# Nanobody variants against a Cytophagales STAS/SEC14 domain-containing protein

The target was a STAS/SEC14 domain-containing protein from Cytophagales, possibly a single domain of it. Its site was mostly helical, with hydrophobic side chains lying among charged ones, chiefly lysines and arginines.

Target sequence: MNLQAQTLLREAEQLDNRTLDDFIDQVVSLRVRRSYPQQEEALLLKRINKGLPTVQVQRLRALKQKLRQDGLTPAEHDELVRLIEKTENLTVRRLKYLTTLARLRHTTVRDLMQQLGLGTSHERLRANENKQ

Starting nanobody: QLQLVETGGGLVKPGGSLRLSCVVSGFTISDRVMAWVRQAPGKELEWVSTISGDGDFLYYEDSVRGRFTISTDNAKNTLYLQMSSLKPEDTAVYYCARVYNLFGGELDDFDPWGQGTQVTVSS

Predicted complex (target, then binder):
Amino acid sequence: MNLQAQTLLREAEQLDNRTLDDFIDQVVSLRVRRSYPQQEEALLLKRINKGLPTVQVQRLRALKQKLRQDGLTPAEHDELVRLIEKTENLTVRRLKYLTTLARLRHTTVRDLMQQLGLGTSHERLRANENKQ
Amino acid sequence: QLQLVETGGGLVKPGGSLRLSCVVSGFTISDRVMAWVRQAPGKELEWVSTISGDGDFLYYEDSVRGRFTISTDNAKNTLYLQMSSLKPEDTAVYYCARVYNLFGGELDDFDPWGQGTQVTVSS
Repeated sequence: MNLQAQTLLREAEQLDNRTLDDFIDQVVSLRVRRSYPQQEEALLLKRINKGLPTVQVQRLRALKQKLRQDGLTPAEHDELVRLIEKTENLTVRRLKYLTTLARLRHTTVRDLMQQLGLGTSHERLRANENKQ
Repeated sequence: QLQLVETGGGLVKPGGSLRLSCVVSGFTISDRVMAWVRQAPGKELEWVSTISGDGDFLYYEDSVRGRFTISTDNAKNTLYLQMSSLKPEDTAVYYCARVYNLFGGELDDFDPWGQGTQVTVSS
């Protein structure tokens, strides 16, 4: 590994996990753009459509339901917080990819989300019926 | 520890303007997705507008597009909603919220939110 690459790696070691994940994605995008420019949009679409695994989505829903009914153990509460954080980090990354693709296609994020069938209207938010 | 405090509501005549503020403590809005939601009497919550903390994503519900403007002041950790050309159907309690799941789900896609501020548009 040459000296420039070693320096970059040392700097990357100082990043928190969320920032490091974003950095890795940007480096992969750079590499794809350099050699396979026609595949940049396909990579963005893949990343935009990547959600949490179904098991984690179901677990998040179950924990939220249990919180409303019976409350959570301390371990369950920690698990809920981690799943919410994972979901939030993924939301932020997916928005960045949507913005990038919208710029490449010379359109708006709103129009792009509609073309992709992503839920931006948020037809109904579930109210917390019993704020407690 | 986490607090979101909405202010700026009030009684206004149709066609008027209001600016809502949401002062946030306990987390930094600049690296989050934030929203304004509202609830009219006897109605479900309605998403009004959404902004990413870096400002790259802006969303407005169709009924408010062109009349409302969402913004942030990251130095003050504050979210704003500038409302103009207000209509009686804009009457609601307005809440600011952190959005953790923008891309759908059967459950709440935002958490936490504040106490709300009442906006009443009436002759």

All structures and outcomes here were computed and remain plausible but untested predictions. Residues are numbered sequentially along each chain, without an antibody scheme.

Initially, the binder's CDR3 loop lay along the target helix spanning Ile84 to Leu98, with CDR1 and CDR2 also contributing. Each candidate was made from, and compared with, the parent sequence, meaning the best design at that point.

## 1. Phe57→Tyr + Glu106→Ser

Phe57 in CDR2 rested on target Leu95 and Val109, while Glu106 in CDR3 grazed target Arg61. The candidate ranked better and became the parent sequence. Tyr57 kept both contacts and added target Met113, whereas Ser106 had no steady partner. Broader ring packing may have helped, though neither change was tested alone.

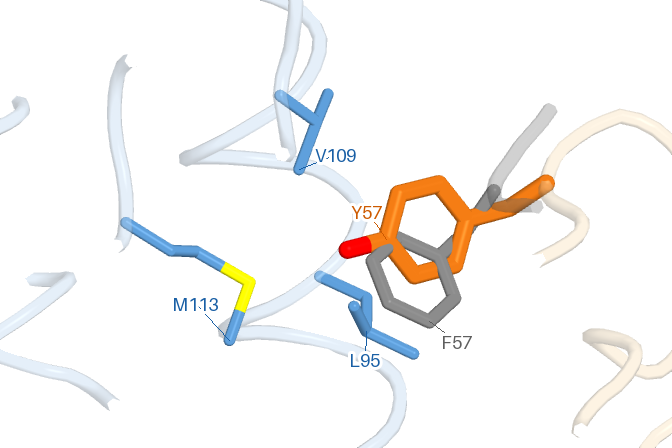
Phe57→Tyr with target Leu95, Val109 and Met113, showing the old side chain in gray, the new in orange and target residues in blue. These views use one predicted model apiece and draw its polar contacts as dashes; the text goes by what most predictions agree on, which may be fewer bonds.

## 2. Asp31→Thr + Tyr100→Gln

Asp31 in CDR1 formed a salt bridge with target Arg18. Tyr100 in CDR3 covered target Ile84, Thr87 and Glu88 and hydrogen-bonded to Lys64. The predicted effect was negative. The pose shifted, Thr31 lost the bridge, and Gln100 kept the hydrogen bonds but left Thr87. Either loss could have mattered.

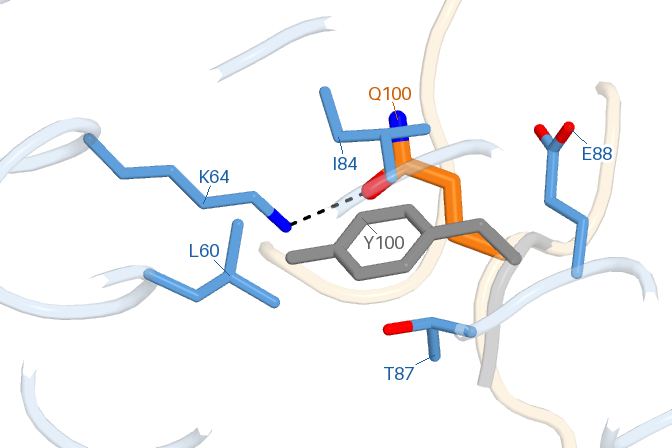
Tyr100→Gln among target Leu60, Lys64, Ile84, Thr87 and Glu88.

## 3. Phe103→Thr + Gly105→Pro

In CDR3, Phe103 nestled among target Thr91, Arg94, Leu98 and Met113, and Gly105 brushed target Ser121. This candidate ranked far worse and could not be placed reliably. Threonine may have underfilled the ring's space, or proline may have distorted the loop.

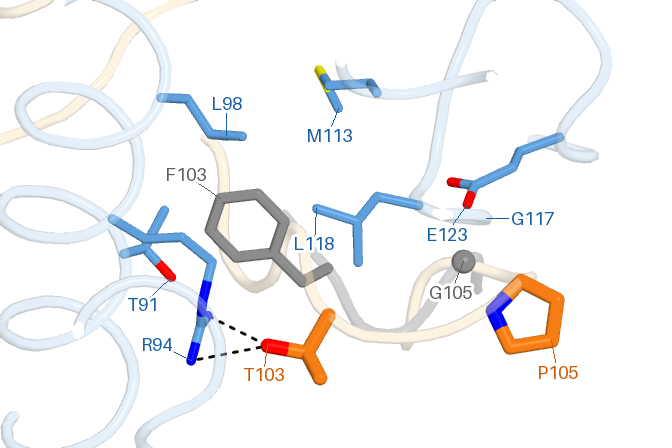
Phe103→Thr + Gly105→Pro with target residues including Thr91, Arg94, Leu98 and Met113.

## 4. Ser52→Trp + Gly105→Ser

Ser52 in CDR2 scarcely reached target Leu95, and Gly105 lay lightly against target Ser121. The result was expected to be a stronger binder, and both changes were carried forward. Trp52 covered target Leu95 and Lys96, while Ser105 stayed peripheral. Binder Tyr57 traded target Leu95 for Arg110, and binder Tyr59 met target His122. The large indole plausibly buried more surface, although its contribution was not isolated.

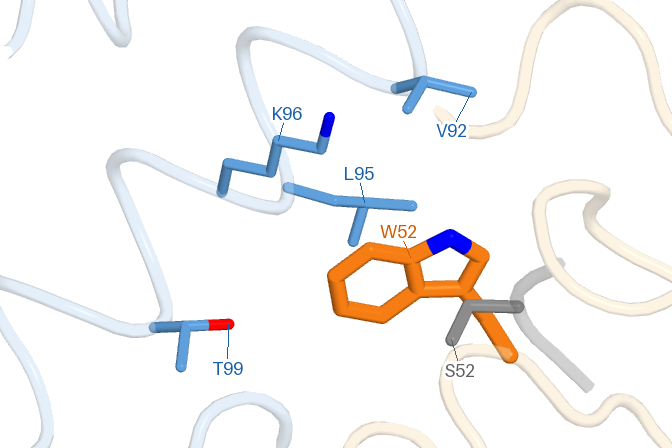
Ser52→Trp beside target Val92, Leu95, Lys96 and Thr99.

## 5. Tyr59→Phe + Asp111→Arg

Tyr59 in CDR2 leaned on target His122, and Asp111 in CDR3 skimmed target Ile84. The pair ranked worse. Phe59 lay against target Arg110 and Arg111 against Ile84, but binder Asp108 lost a backbone hydrogen bond to target Lys64. Positive charge near that lysine may have been unfavorable.

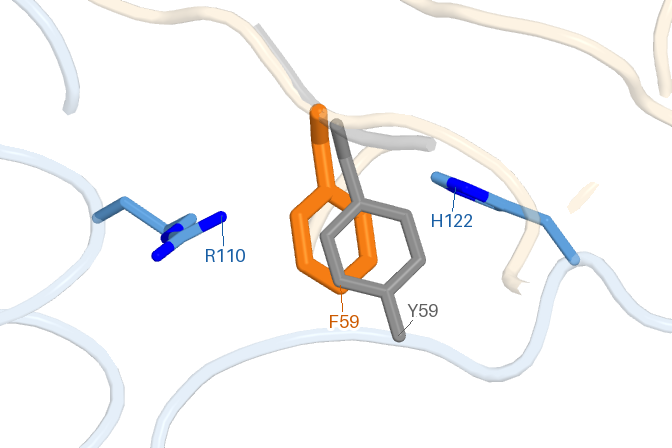
Tyr59→Phe with target Arg110 and His122.

## 6. Tyr100→Phe + Leu107→Gly

Tyr100 lay along the target helix and hydrogen-bonded to target Lys64, while Leu107 in CDR3 contacted target Leu125. The predicted effect was strongly negative, and no dependable pose emerged. The missing hydroxyl, the lost leucine packing or glycine's flexibility could each have contributed.

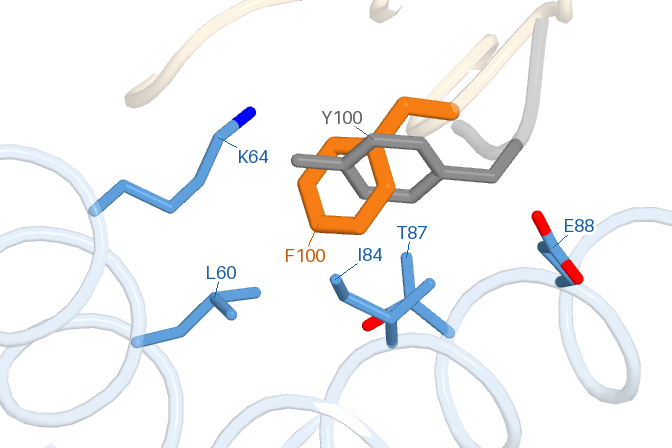
Tyr100→Phe near target Leu60, Lys64, Ile84, Thr87 and Glu88.

## 7. Tyr57→Phe + Asp111→Ile

Tyr57 spanned target Val109, Arg110 and Met113, and Asp111 just reached target Ile84. A weaker binder was expected. Phe57 returned to target Leu95 and Val109, Ile111 found no steady partner, and binder Asp108 again lost its bond to target Lys64. Tyrosine's hydroxyl may have helped position the ring, but removing the aspartate could also explain the decline.

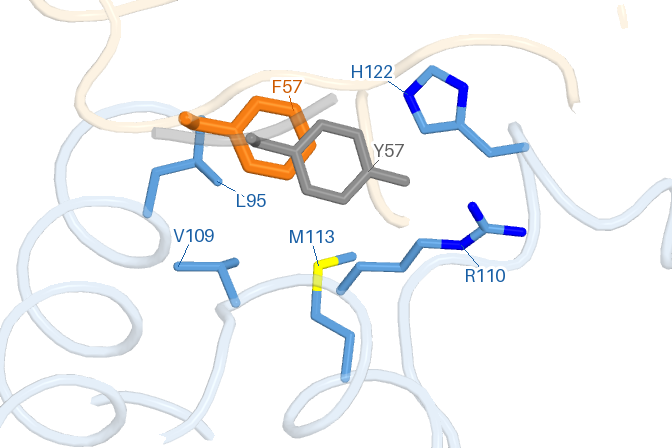
Tyr57→Phe with target Leu95, Val109, Arg110, Met113 and His122.

## 8. Asn101→Leu

Asn101 in CDR3 sat against target Thr87. This single change ranked far worse, leaving the binder's placement uncertain. One packing contact hardly explained so large a drop. The polar amide may have supported the loop's shape in a way that the similarly sized leucine could not.

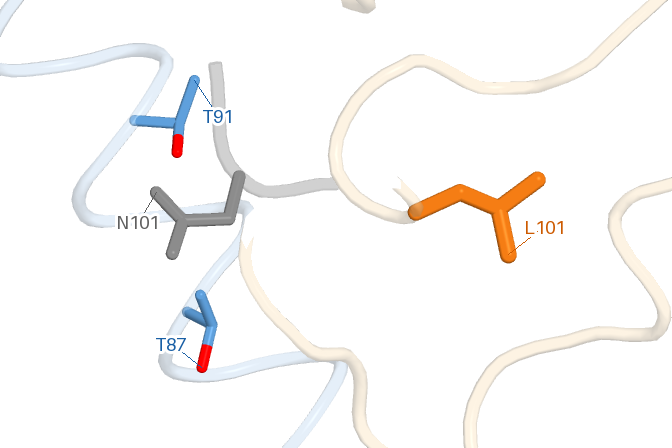
Asn101→Leu, overlaid on the parent sequence's pose, with target Thr87 and Thr91.

## 9. Tyr100→Met + Phe103→Gln

Tyr100 covered target Ile84, Thr87 and Glu88, and Phe103 occupied a patch including target Leu95, Leu98, Met113 and Leu118. The candidate was expected to be a much weaker binder. No reliable arrangement was found, perhaps because flexible side chains could not replace two broad, rigid rings.

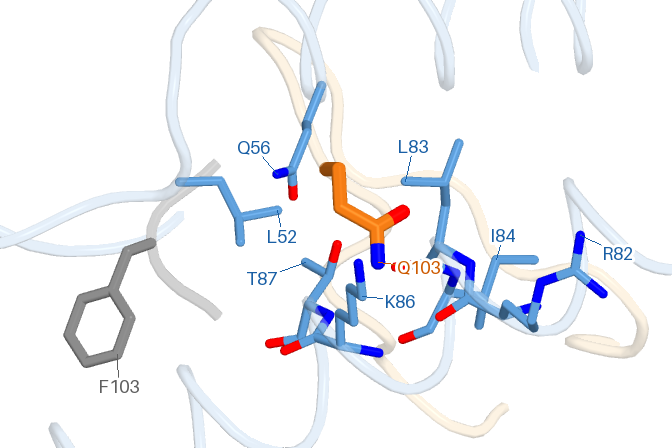
Phe103→Gln, overlaid on the parent sequence's pose, with target residues including Leu83, Ile84, Lys86 and Thr87.

## 10. Gly104→Ser + Asp111→Ala

Gly104 in CDR3 made glancing contact with target Gly119, Thr120 and Ser121, as Asp111 did with target Ile84. The ranking was far worse, with no trustworthy pose. Such faint contacts offered no explanation, though glycine may have allowed a backbone turn that serine disfavored.

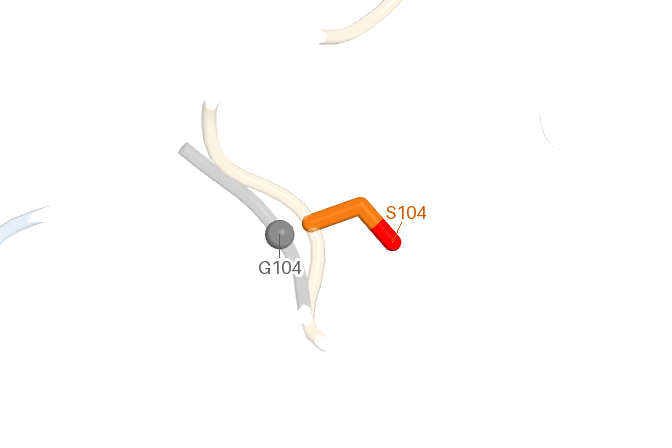
Gly104→Ser, with no target residue near enough to draw.

## 11. Tyr59→Asn

Tyr59 rested against target His122. The predicted effect was positive, and this candidate became the parent sequence. Asn59 hydrogen-bonded to target Arg110 and His122 and also lay against that arginine. Target Lys64 exchanged its hydrogen bond with binder Tyr100 for a salt bridge with binder Asp111. The compact amide probably suited its two polar partners better than a ring did.

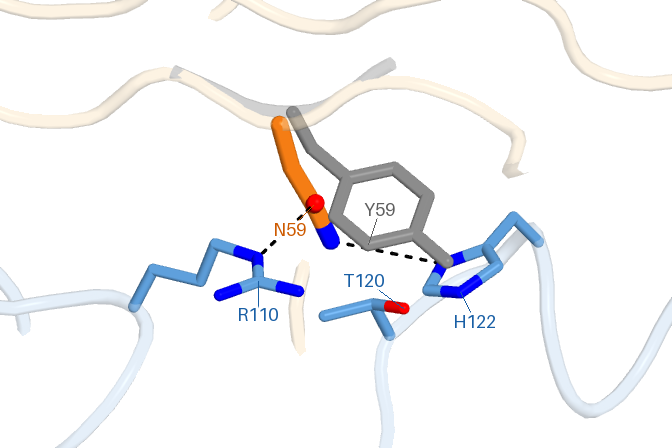
Tyr59→Asn with target Arg110, Thr120 and His122.

## 12. Trp52→Asp + Asn59→Glu

Trp52 covered target Leu95 and Lys96, while Asn59 linked target Arg110 and His122. Together the changes ranked worse. Asp52 only grazed Leu95, and Glu59 touched Arg110 without either hydrogen bond. Neither acid formed a salt bridge, suggesting that opposite charge could not make up for poorer fit.

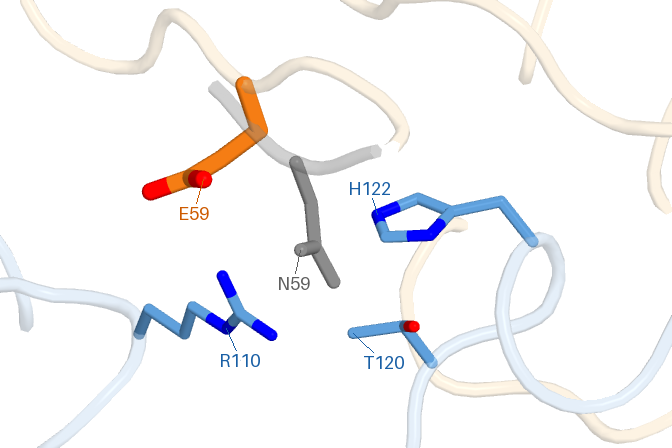
Asn59→Glu beside target Arg110, Thr120 and His122.

## 13. Tyr100→His + Leu107→Met

Tyr100 now contacted target Leu60 as well as Ile84, Thr87 and Glu88, and Leu107 met target Leu125. The prediction was for a weaker binder. In a shifted pose, His100 retained the backbone hydrogen bonds but lost Leu60 and Thr87, while Met107 made only faint contacts. Reduced packing at either position was a likely cause.

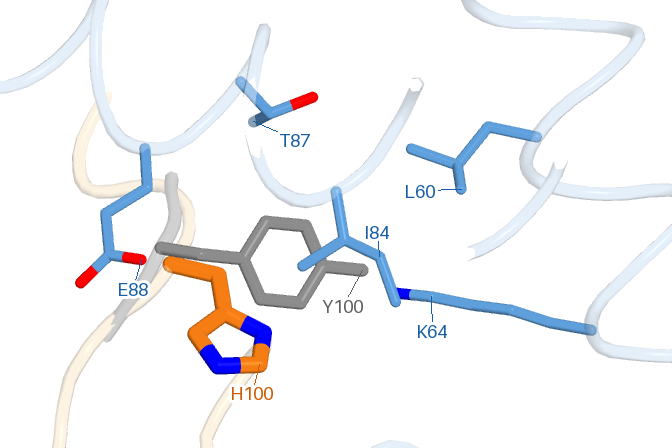
Tyr100→His among target Leu60, Lys64, Ile84, Thr87 and Glu88.

## 14. Leu58→Ile + Tyr100→Asp

Leu58 in CDR2 brushed target Arg110, while Tyr100 combined ring packing with backbone hydrogen bonds to target Glu88 and Thr91. The predicted effect was large and negative. The binder adopted a different pose, with Ile58 lacking steady contact and Asp100 forming a salt bridge to target Lys64. That bridge apparently could not replace the tyrosine's interactions.

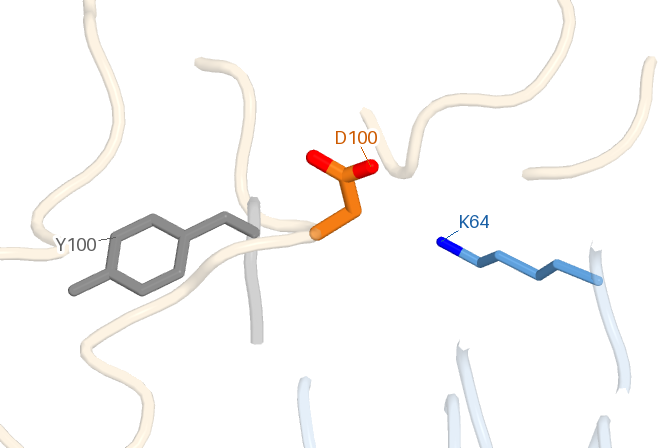
Tyr100→Asp with target Lys64, the earlier binder overlaid on the new pose.

## 15. Tyr57→Glu + Leu102→Val

Tyr57 lay across target Val109, Arg110 and Met113, and Leu102 in CDR3 touched target Leu95 and Met113. This candidate ranked worse. Glu57 merely skimmed Arg110, Val102 met target Thr91 and Leu95, and binder Asn59 lost its hydrogen bond to Arg110. Withdrawing both side chains from hydrophobic Met113 may have been costly.

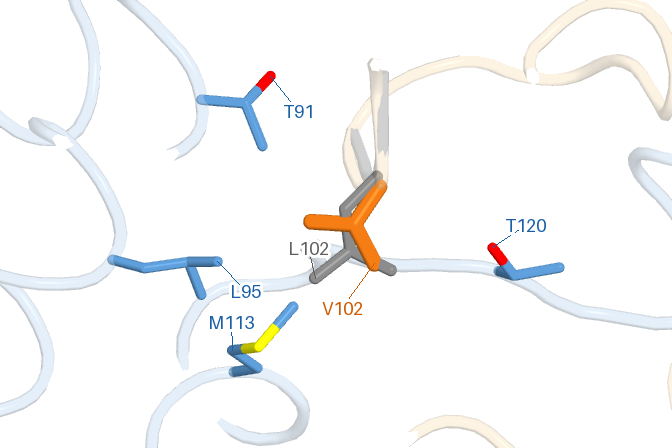
Leu102→Val with target Thr91, Leu95, Met113 and Thr120.

## 16. Ser105→Glu + Leu107→Val

Ser105 lightly touched target Arg124, and Leu107 sat on target Leu125. The predicted effect was negative. Both new side chains only grazed the target, and framework Trp47 also lost its packing against Leu125. Valine was perhaps too short, though the glutamate could have contributed.

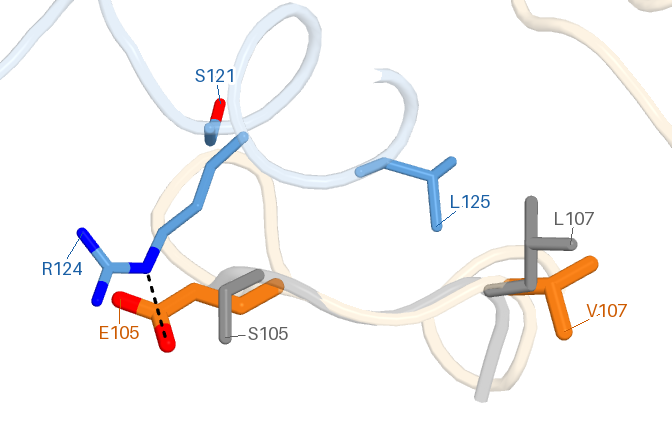
Ser105→Glu + Leu107→Val near target Ser121, Arg124 and Leu125.

## The best design and what the predictions favored

Candidate 11 was best overall, ranking far better than the start, with a confidently predicted interface. It carried Ser52→Trp + Phe57→Tyr + Tyr59→Asn + Gly105→Ser + Glu106→Ser.

Final sequence: QLQLVETGGGLVKPGGSLRLSCVVSGFTISDRVMAWVRQAPGKELEWVSTIWGDGDYLNYEDSVRGRFTISTDNAKNTLYLQMSSLKPEDTAVYYCARVYNLFGSSLDDFDPWGQGTQVTVSS

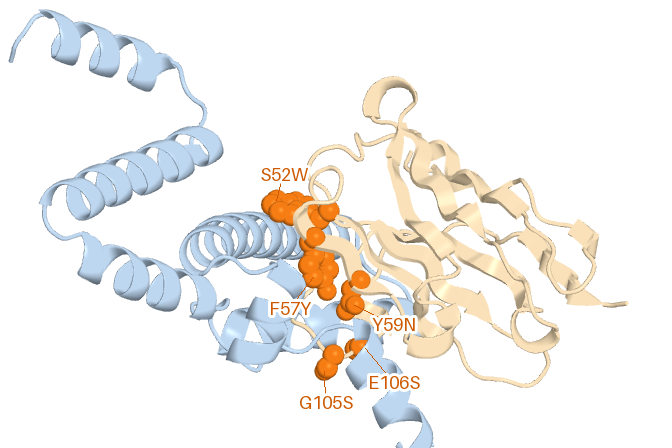
The final complex, with the target pale blue, the binder pale orange and side chains differing from the start as orange spheres.

The predictions favored an aromatic and hydrophobic CDR3 core: Tyr100 against target Ile84, Thr87 and Glu88, Leu102 and Phe103 around target Leu95 and Met113, and Leu107 on target Leu125. In CDR2, they favored Trp52 over target Leu95 and Lys96, Tyr57 reaching target Met113, and a small neutral amide at 59 bonding to target Arg110 and His122. Modelled salt bridges surrounded this core, joining binder Arg32 and Arg98 to target Glu88, and binder Asp31, Asp108 and Asp111 to target Lys96, Arg68 and Lys64, respectively.

The predictions disfavored leucine in place of binder Asn101, as well as candidates that replaced binder Tyr100, Phe103, Gly104 or Asp111, shortened the CDR3 leucines, or put acids at 52, 57 or 59. Only Asn101→Leu and Tyr59→Asn were tested alone, so the other preferences were less certain. Despite the site's many basic residues, close packing and well-placed hydrogen bonds fared better than added negative charge.